The nanobody covers a largely acidic surface on the addiction module toxin RelE. A helical stretch of the target forms its center, presenting a cluster of carboxylates, then a tyrosine and an arginine, while nearby loops and a strand add further acidic groups around the rim.

Target sequence: MSEASGYKPIVWVASTKRDLKEMPEDIQDEVGYALEQVQRGETPDSAEPLHGKLSGVFEIKADDEDGATYRTIYTTKIGDVIYALDAFKKKSKTGLSTPKTDLDRVEQRLKWAREHHAKQK

Starting nanobody: QVQLVESGGGLVQVGGSLRLSCVVSGSIRRKSVLGWYRQAPGKRREMVADIFGSDRTNYAGSVKGRFTISRDNAKKTSYLQMNNVKPEDTGVYYCRLFQGEDYWGQGTQVTVSS

Co-folded model of the target and the binder:
Amino acid sequence: MSEASGYKPIVWVASTKRDLKEMPEDIQDEVGYALEQVQRGETPDSAEPLHGKLSGVFEIKADDEDGATYRTIYTTKIGDVIYALDAFKKKSKTGLSTPKTDLDRVEQRLKWAREHHAKQK
Amino acid sequence: QVQLVESGGGLVQVGGSLRLSCVVSGSIRRKSVLGWYRQAPGKRREMVADIFGSDRTNYAGSVKGRFTISRDNAKKTSYLQMNNVKPEDTGVYYCRLFQGEDYWGQGTQVTVSS
Repeated sequence: MSEASGYKPIVWVASTKRDLKEMPEDIQDEVGYALEQVQRGETPDSAEPLHGKLSGVFEIKADDEDGATYRTIYTTKIGDVIYALDAFKKKSKTGLSTPKTDLDRVEQRLKWAREHHAKQK
Repeated sequence: QVQLVESGGGLVQVGGSLRLSCVVSGSIRRKSVLGWYRQAPGKRREMVADIFGSDRTNYAGSVKGRFTISRDNAKKTSYLQMNNVKPEDTGVYYCRLFQGEDYWGQGTQVTVSS
């Protein structure tokens, strides 16, 4: 039996759904389940908040067997839906932060999500 | 091809303990998630506990500190140890396997009596 209705729907921004589907199966399974937790109103243990211009945005971190790190970016702070903003493999280890190009892309998609929601009212 | 069979349900007194088992037949992916859900009459099925391939766990607030989920990958088995049970724990408990798709068992009844 599938989960009951009442889960928040996901709005997949830009290529996010395709990008996630291209990741290793292990990552898809882990991220897919984490997103289901979000749909139930939970915050997965693998999710961490972002800050600054991306306040209200969360990233799910998932590592494969080889130590490569994958990020899935989402927010629940816009309307009654989940905006899945981005999914990517971390291209380099830059210490403590996500690379600037990834942050810029997420910021642009967050702007799109806010505009999208505003048009739904 | 993937089947889940729960066992261990039954009658248990308030404050007592019960251990549920779920045996998976078929293939399990390394990062699959095994879980336990429950449904009381007239209510929606709710998550009780999850355990990831990494052994990381997640619990519903109503059972945290009383229930413990574990998995034995060699036996393809998930366990739910239910301690200090309460009347509101009564319901049908379902084992779940998520690995790209959902697989569910047929459920095992747990009845908490005073």

Nothing here has been assayed: the structures and all effects on binding are model predictions. Residues are numbered sequentially along each chain, without an antibody numbering scheme. All mutations are in the binder, and each mutant is made from and compared with the baseline, the best design so far.

## Mutant 1: positions 50 and 52

D50Y+F52I, both in CDR2, is expected to reduce affinity. In the baseline both residues lie against target Y33, and D50 also hydrogen-bonds to it and forms a salt bridge with target R40. The mutant cannot be placed reliably, plausibly because tyrosine adds bulk and removes that charge pairing. The starting design remains the baseline.

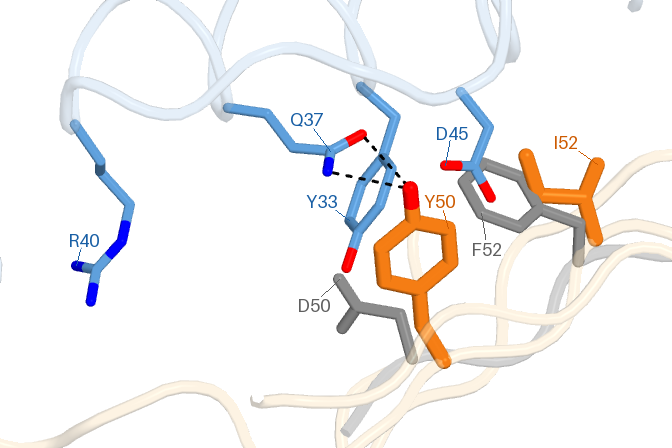
D50Y+F52I near target Y33, Q37, R40 and D45, with old side chains gray, new ones orange and target residues blue. These views use one predicted model apiece and draw its polar contacts as dashes; the discussion ignores those that don't recur across predictions.

## Mutant 2: positions 50 and 58

Affinity is expected to fall with D50R+N58D. These CDR2 mutations put a positive charge where aspartate paired with target R40, and a negative one where asparagine hydrogen-bonded to target E42. Either could cause repulsion, although the binding geometry is too uncertain to show it.

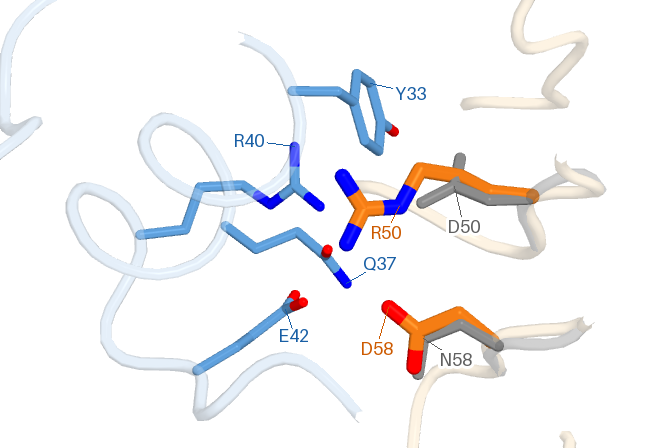
D50R+N58D overlaid on the baseline pose, with target Y33, R40 and E42.

## Mutant 3: positions 31 and 96

K31N+R96Y is also expected to reduce affinity. In CDR1, K31 pairs with target E30 and hydrogen-bonds to the backbone of target D63; in CDR3, R96 pairs with target E36. No dependable arrangement emerges, perhaps because two cations are withdrawn from an acidic surface.

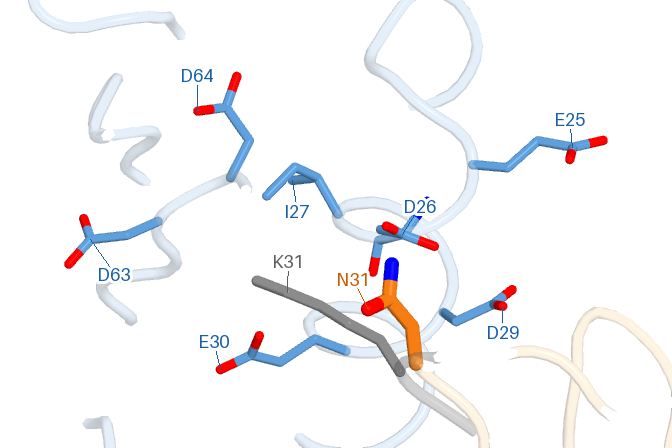
K31N overlaid on the baseline pose, with target D26, E30 and D63.

## Mutant 4: positions 33, 50 and 56

For V33Q+D50W+R56Y, the expectation is reduced affinity. Binder V33 and D50 originally touch target Y33, and binder R56 rests against target D45. Larger side chains may crowd the tyrosine, and the bridge to target R40 is given up, but the complex is too poorly defined to separate these effects.

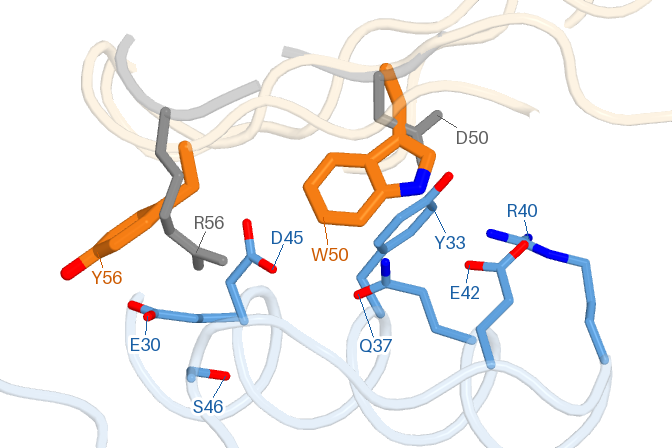
D50W and R56Y overlaid on the baseline pose, with target Y33, R40 and D45.

## Mutant 5: positions 58 and 96

N58V+R96N is expected to weaken binding. Valine cannot supply the hydrogen bond from N58 to target E42, nor asparagine the salt bridge from R96 to target E36. Those losses may explain why the model finds no convincing placement.

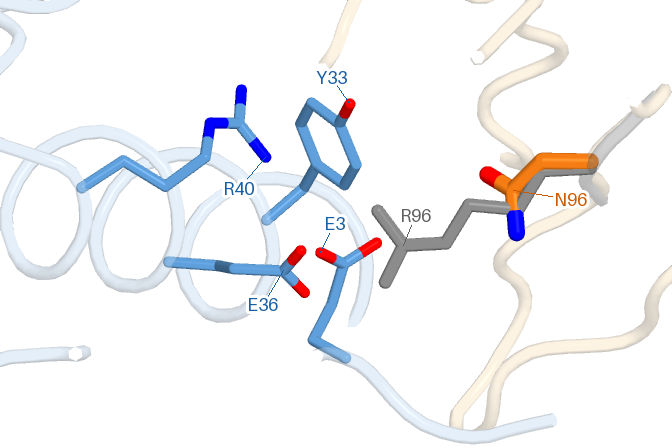
R96N overlaid on the baseline pose, with target Y33, E36 and R40.

## Mutant 6: positions 31, 52 and 98

K31R+F52I+F98M is expected to enhance affinity. Binder R31 keeps the hydrogen bond to the target D63 backbone, lies along target D26 and E30, and forms its salt bridge with D26 in place of E30. Arginine's broad guanidinium group plausibly suits this acidic cluster. I52 maintains contact with target Y33, while M98 in CDR3 retains target G32 and Y33 but loses D29. No single mutation can be credited, and all three enter the baseline.

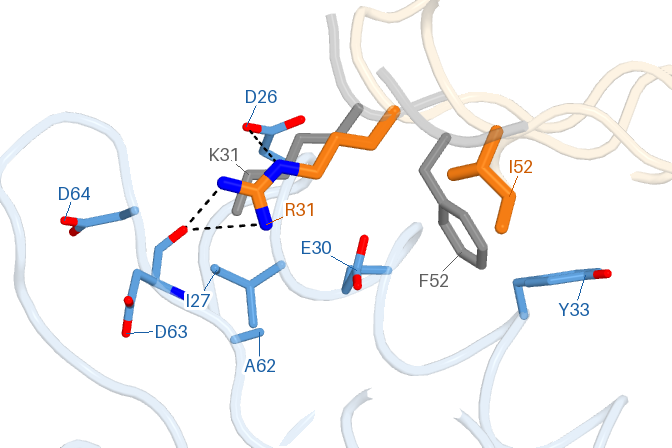
K31R and F52I with target D26, E30, Y33 and D63.

## Mutant 7: positions 50, 52 and 56

A large reduction in affinity is expected from D50N+I52P+R56Y. It removes the charges behind two salt bridges, from D50 to target R40 and from R56 to target E30, its partner in this baseline. Proline may also distort CDR2 beside target Y33. Where the mutant would sit is unresolved.

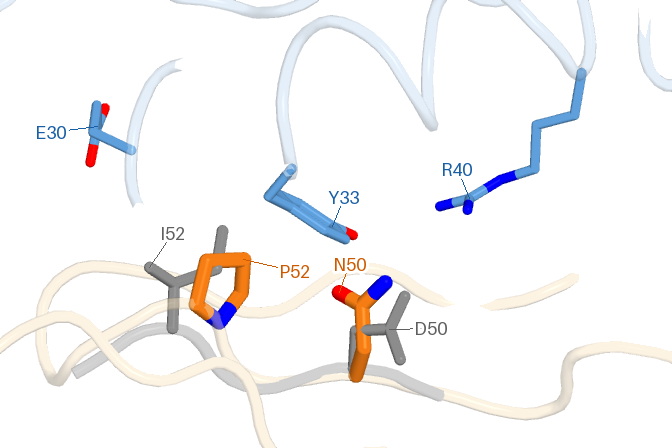
D50N and I52P overlaid on the baseline pose, with target E30, Y33 and R40.

## Mutant 8: positions 29 and 52

R29H+I52F is expected to reduce affinity sharply, and it yields no trustworthy model of the complex. Binder R29 in CDR1 bridges target E25 and D29, which a shorter, mostly neutral histidine would struggle to do. Because the starting design accommodates F52 against target Y33, R29H is the likelier cause, though it is not tested alone.

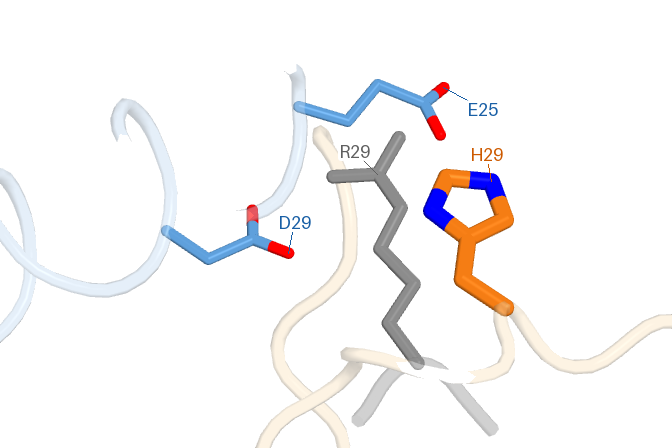
R29H with target E25 and D29.

## Mutant 9: positions 34 and 102

L34M+D102T is expected to enhance affinity greatly. Neither position, in CDR1 and CDR3 respectively, touches the target consistently before or after. Elsewhere, binder N58 gains a hydrogen bond to target Y33, and binder D50 comes near the like-charged target E36. These contacts do not explain so large a gain; removing an acid near an acidic surface, or altering the nanobody's internal packing, might contribute. Both mutations join the baseline.

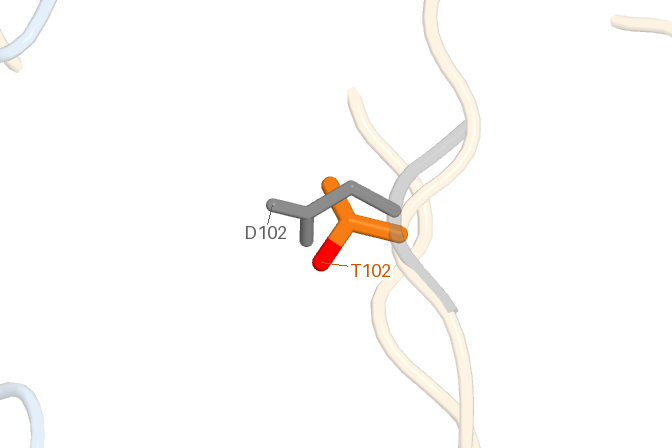
D102T, with no target residue close enough to be drawn.

## Mutant 10: positions 58 and 98

With N58F+M98K, affinity is expected to rise. Binder position 58 trades its hydrogen bond to target Y33 for a ring that lies against target Y33, Q37 and D45. K98 loses target G32 but stays against Y33 and E36 and adds a salt bridge to E36, using both its aliphatic stem and its charged tip. Binder R56 gains a bridge to target D45, while binder R30 loses one to target E65. The pair is carried forward.

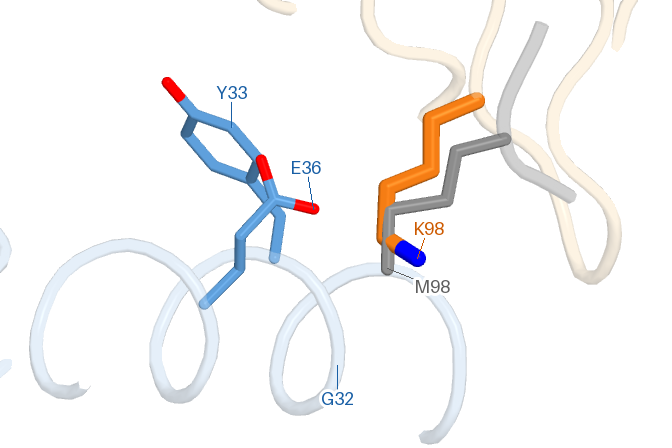
M98K with target G32, Y33 and E36.

## Mutant 11: positions 33 and 58

V33I+F58D is expected to lower affinity substantially. Binder I33 touches target Y33 as valine did. D58 hydrogen-bonds to that tyrosine and pairs with target R40, but it gives up the ring's broad contact and approaches the like-charged target E42. Binder R31 also loses its bridges to target D26 and E30. The new polar contacts apparently fail to repay these losses.

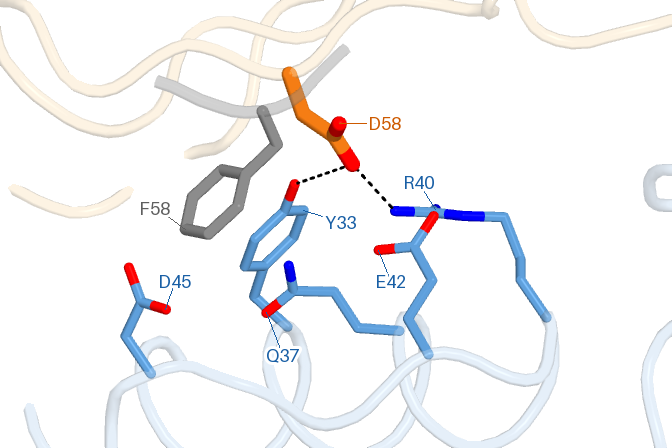
F58D with target Y33, Q37, R40, E42 and D45.

## Mutant 12: positions 31, 52 and 58

Reduced affinity is expected for R31K+I52F+F58L. Binder R31 now bridges both target D26 and E30; lysine bridges only E30 and loses the bond to the target D63 backbone. F52 preserves contact with target Y33, as does L58, but leucine no longer reaches target Q37 or D45. Thinner contact at both 31 and 58 is a plausible cause.

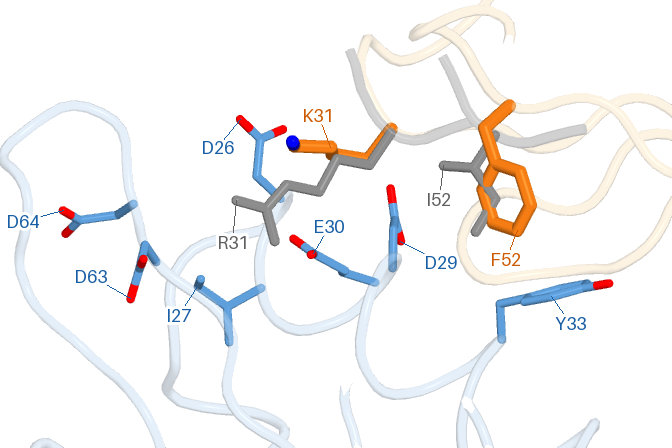
R31K and I52F with target D26, E30, Y33 and D63.

## Mutant 13: positions 30, 31 and 56

R30N+R31Y+R56N is expected to reduce affinity by a wide margin. The three arginines supply salt bridges to target D26, E30 and D45. Neither asparagine holds a lasting contact, and Y31 merely rests against target D26. The result suggests that neutral polar groups are poor substitutes for positive charge here.

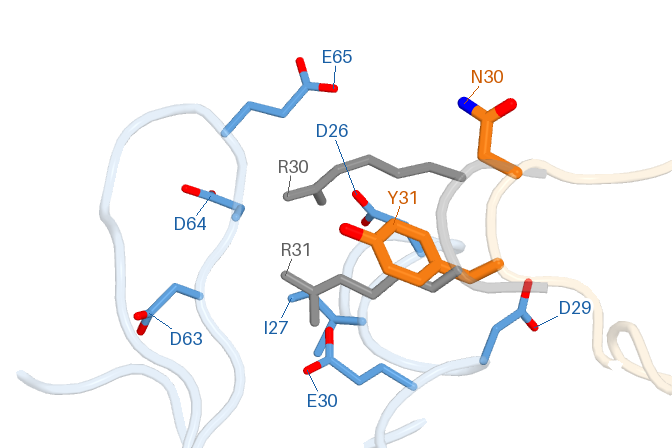
R31Y and R30N with target D26, E30, D63 and E65.

## Mutant 14: positions 96 and 100

The CDR3 pair R96K+G100A is expected to diminish affinity. K96 keeps the salt bridge to target E36, but A100 only grazes target D29, to which the glycine backbone was hydrogen-bonded. Binder R56 also loses its bridge to target D45, while binder R30 regains target E65. The cost may be spread across these changes.

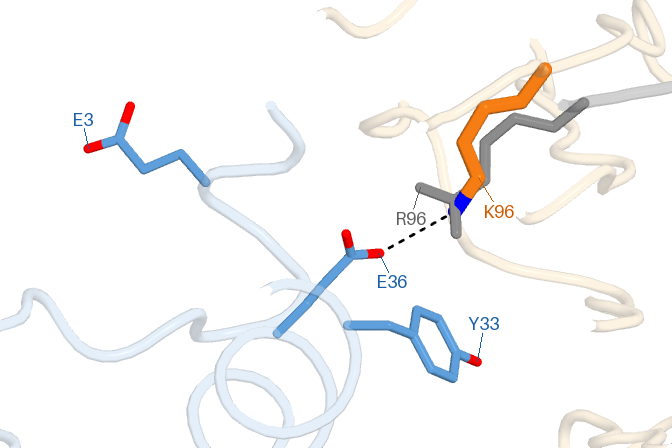
R96K with target Y33 and E36.

## Mutant 15: positions 31 and 58

Affinity is expected to decline with R31K+F58W. Tryptophan touches the same target residues as phenylalanine, Y33, Q37 and D45, although binder R56 loses its bridge to D45. K31 again lacks the bridge to target D26 and the bond to the target D63 backbone. This recurring loss supports arginine at 31 without isolating its effect.

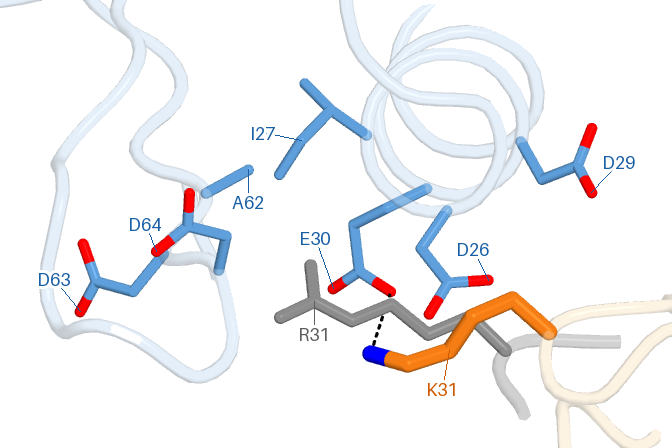
R31K with target D26, E30 and D63.

## Mutant 16: positions 30 and 100

R30K+G100N is expected to leave affinity essentially unchanged. Binder K30 pairs with target E65 in place of D26, so one salt bridge may stand in for another. N100 loses the backbone bond to target D29, suggesting that this bond is dispensable and may not explain the result for mutant 14. The baseline is retained.

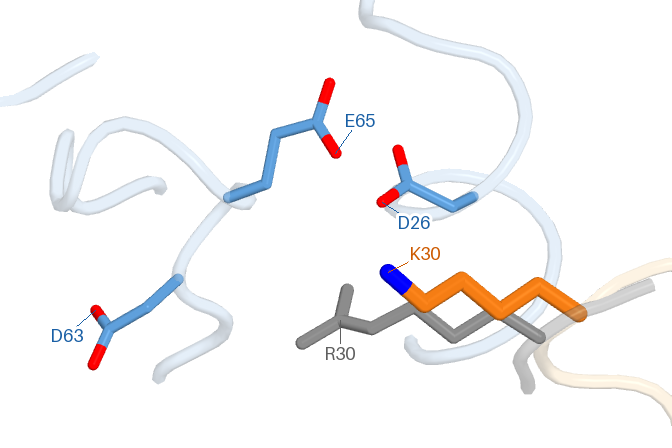
R30K with target D26, D63 and E65.

## Mutant 17: positions 52, 58 and 96

I52L+F58V+R96H is expected to reduce affinity. The nanobody shifts on the target: L52 moves from target Y33 to E30, V58 touches only target D45, and H96 exchanges the bridge to target E36 for contact and a hydrogen bond with Y33. The bridges from binder R30 to target D26 and binder R31 to target E30 also disappear. New contacts with target E65 seem insufficient compensation.

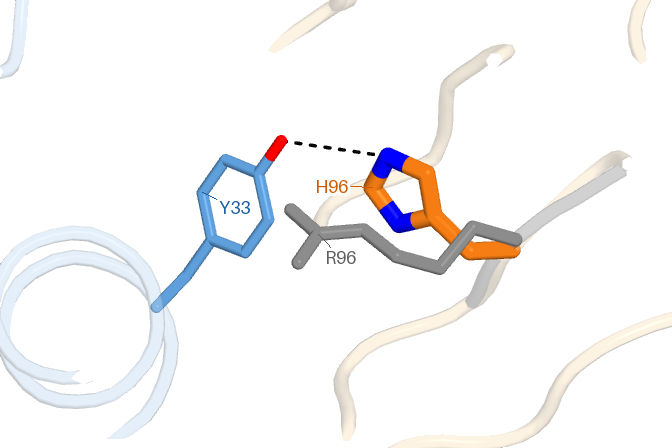
R96H with target Y33, the baseline binder overlaid on the new pose.

## What the target asks of a binder

The best design is mutant 10, which differs from the start by K31R+L34M+F52I+N58F+F98K+D102T. Its interface is modelled with confidence, and its affinity is expected to be greatly enhanced.

Final sequence: QVQLVESGGGLVQVGGSLRLSCVVSGSIRRRSVMGWYRQAPGKRREMVADIIGSDRTFYAGSVKGRFTISRDNAKKTSYLQMNNVKPEDTGVYYCRLKQGETYWGQGTQVTVSS

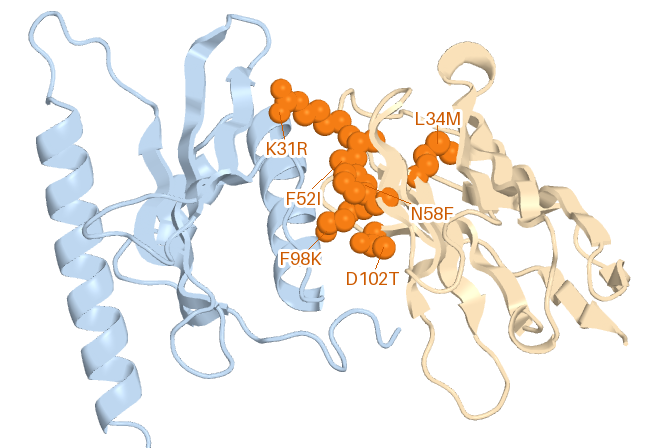
The final complex, with the target pale blue, the binder pale orange and side chains that differ from the start as orange spheres.

The predictions favor positive charge along the target's acidic surface: binder R29 against target E25 and D29, R31 against target D26 and E30, R56 against target E30 and D45, and R96 and K98 against target E36. Arginine looks preferable at 31, whereas lysine appears tolerable at 30.

Around target Y33, they favor compact hydrophobic residues at binder positions 33 and 52 and phenylalanine at 58. Aspartate is favored at binder position 50, where it engages target Y33 and R40; every mutant replacing it loses a well-defined placement. M34 and T102 are worth keeping together, although their predicted benefit is unexplained.

The changes to avoid are neutralizing the interface arginines, replacing D50, and exchanging F58 for an acid or a smaller aliphatic residue. Because every mutant combines several mutations, each of these preferences remains an inference.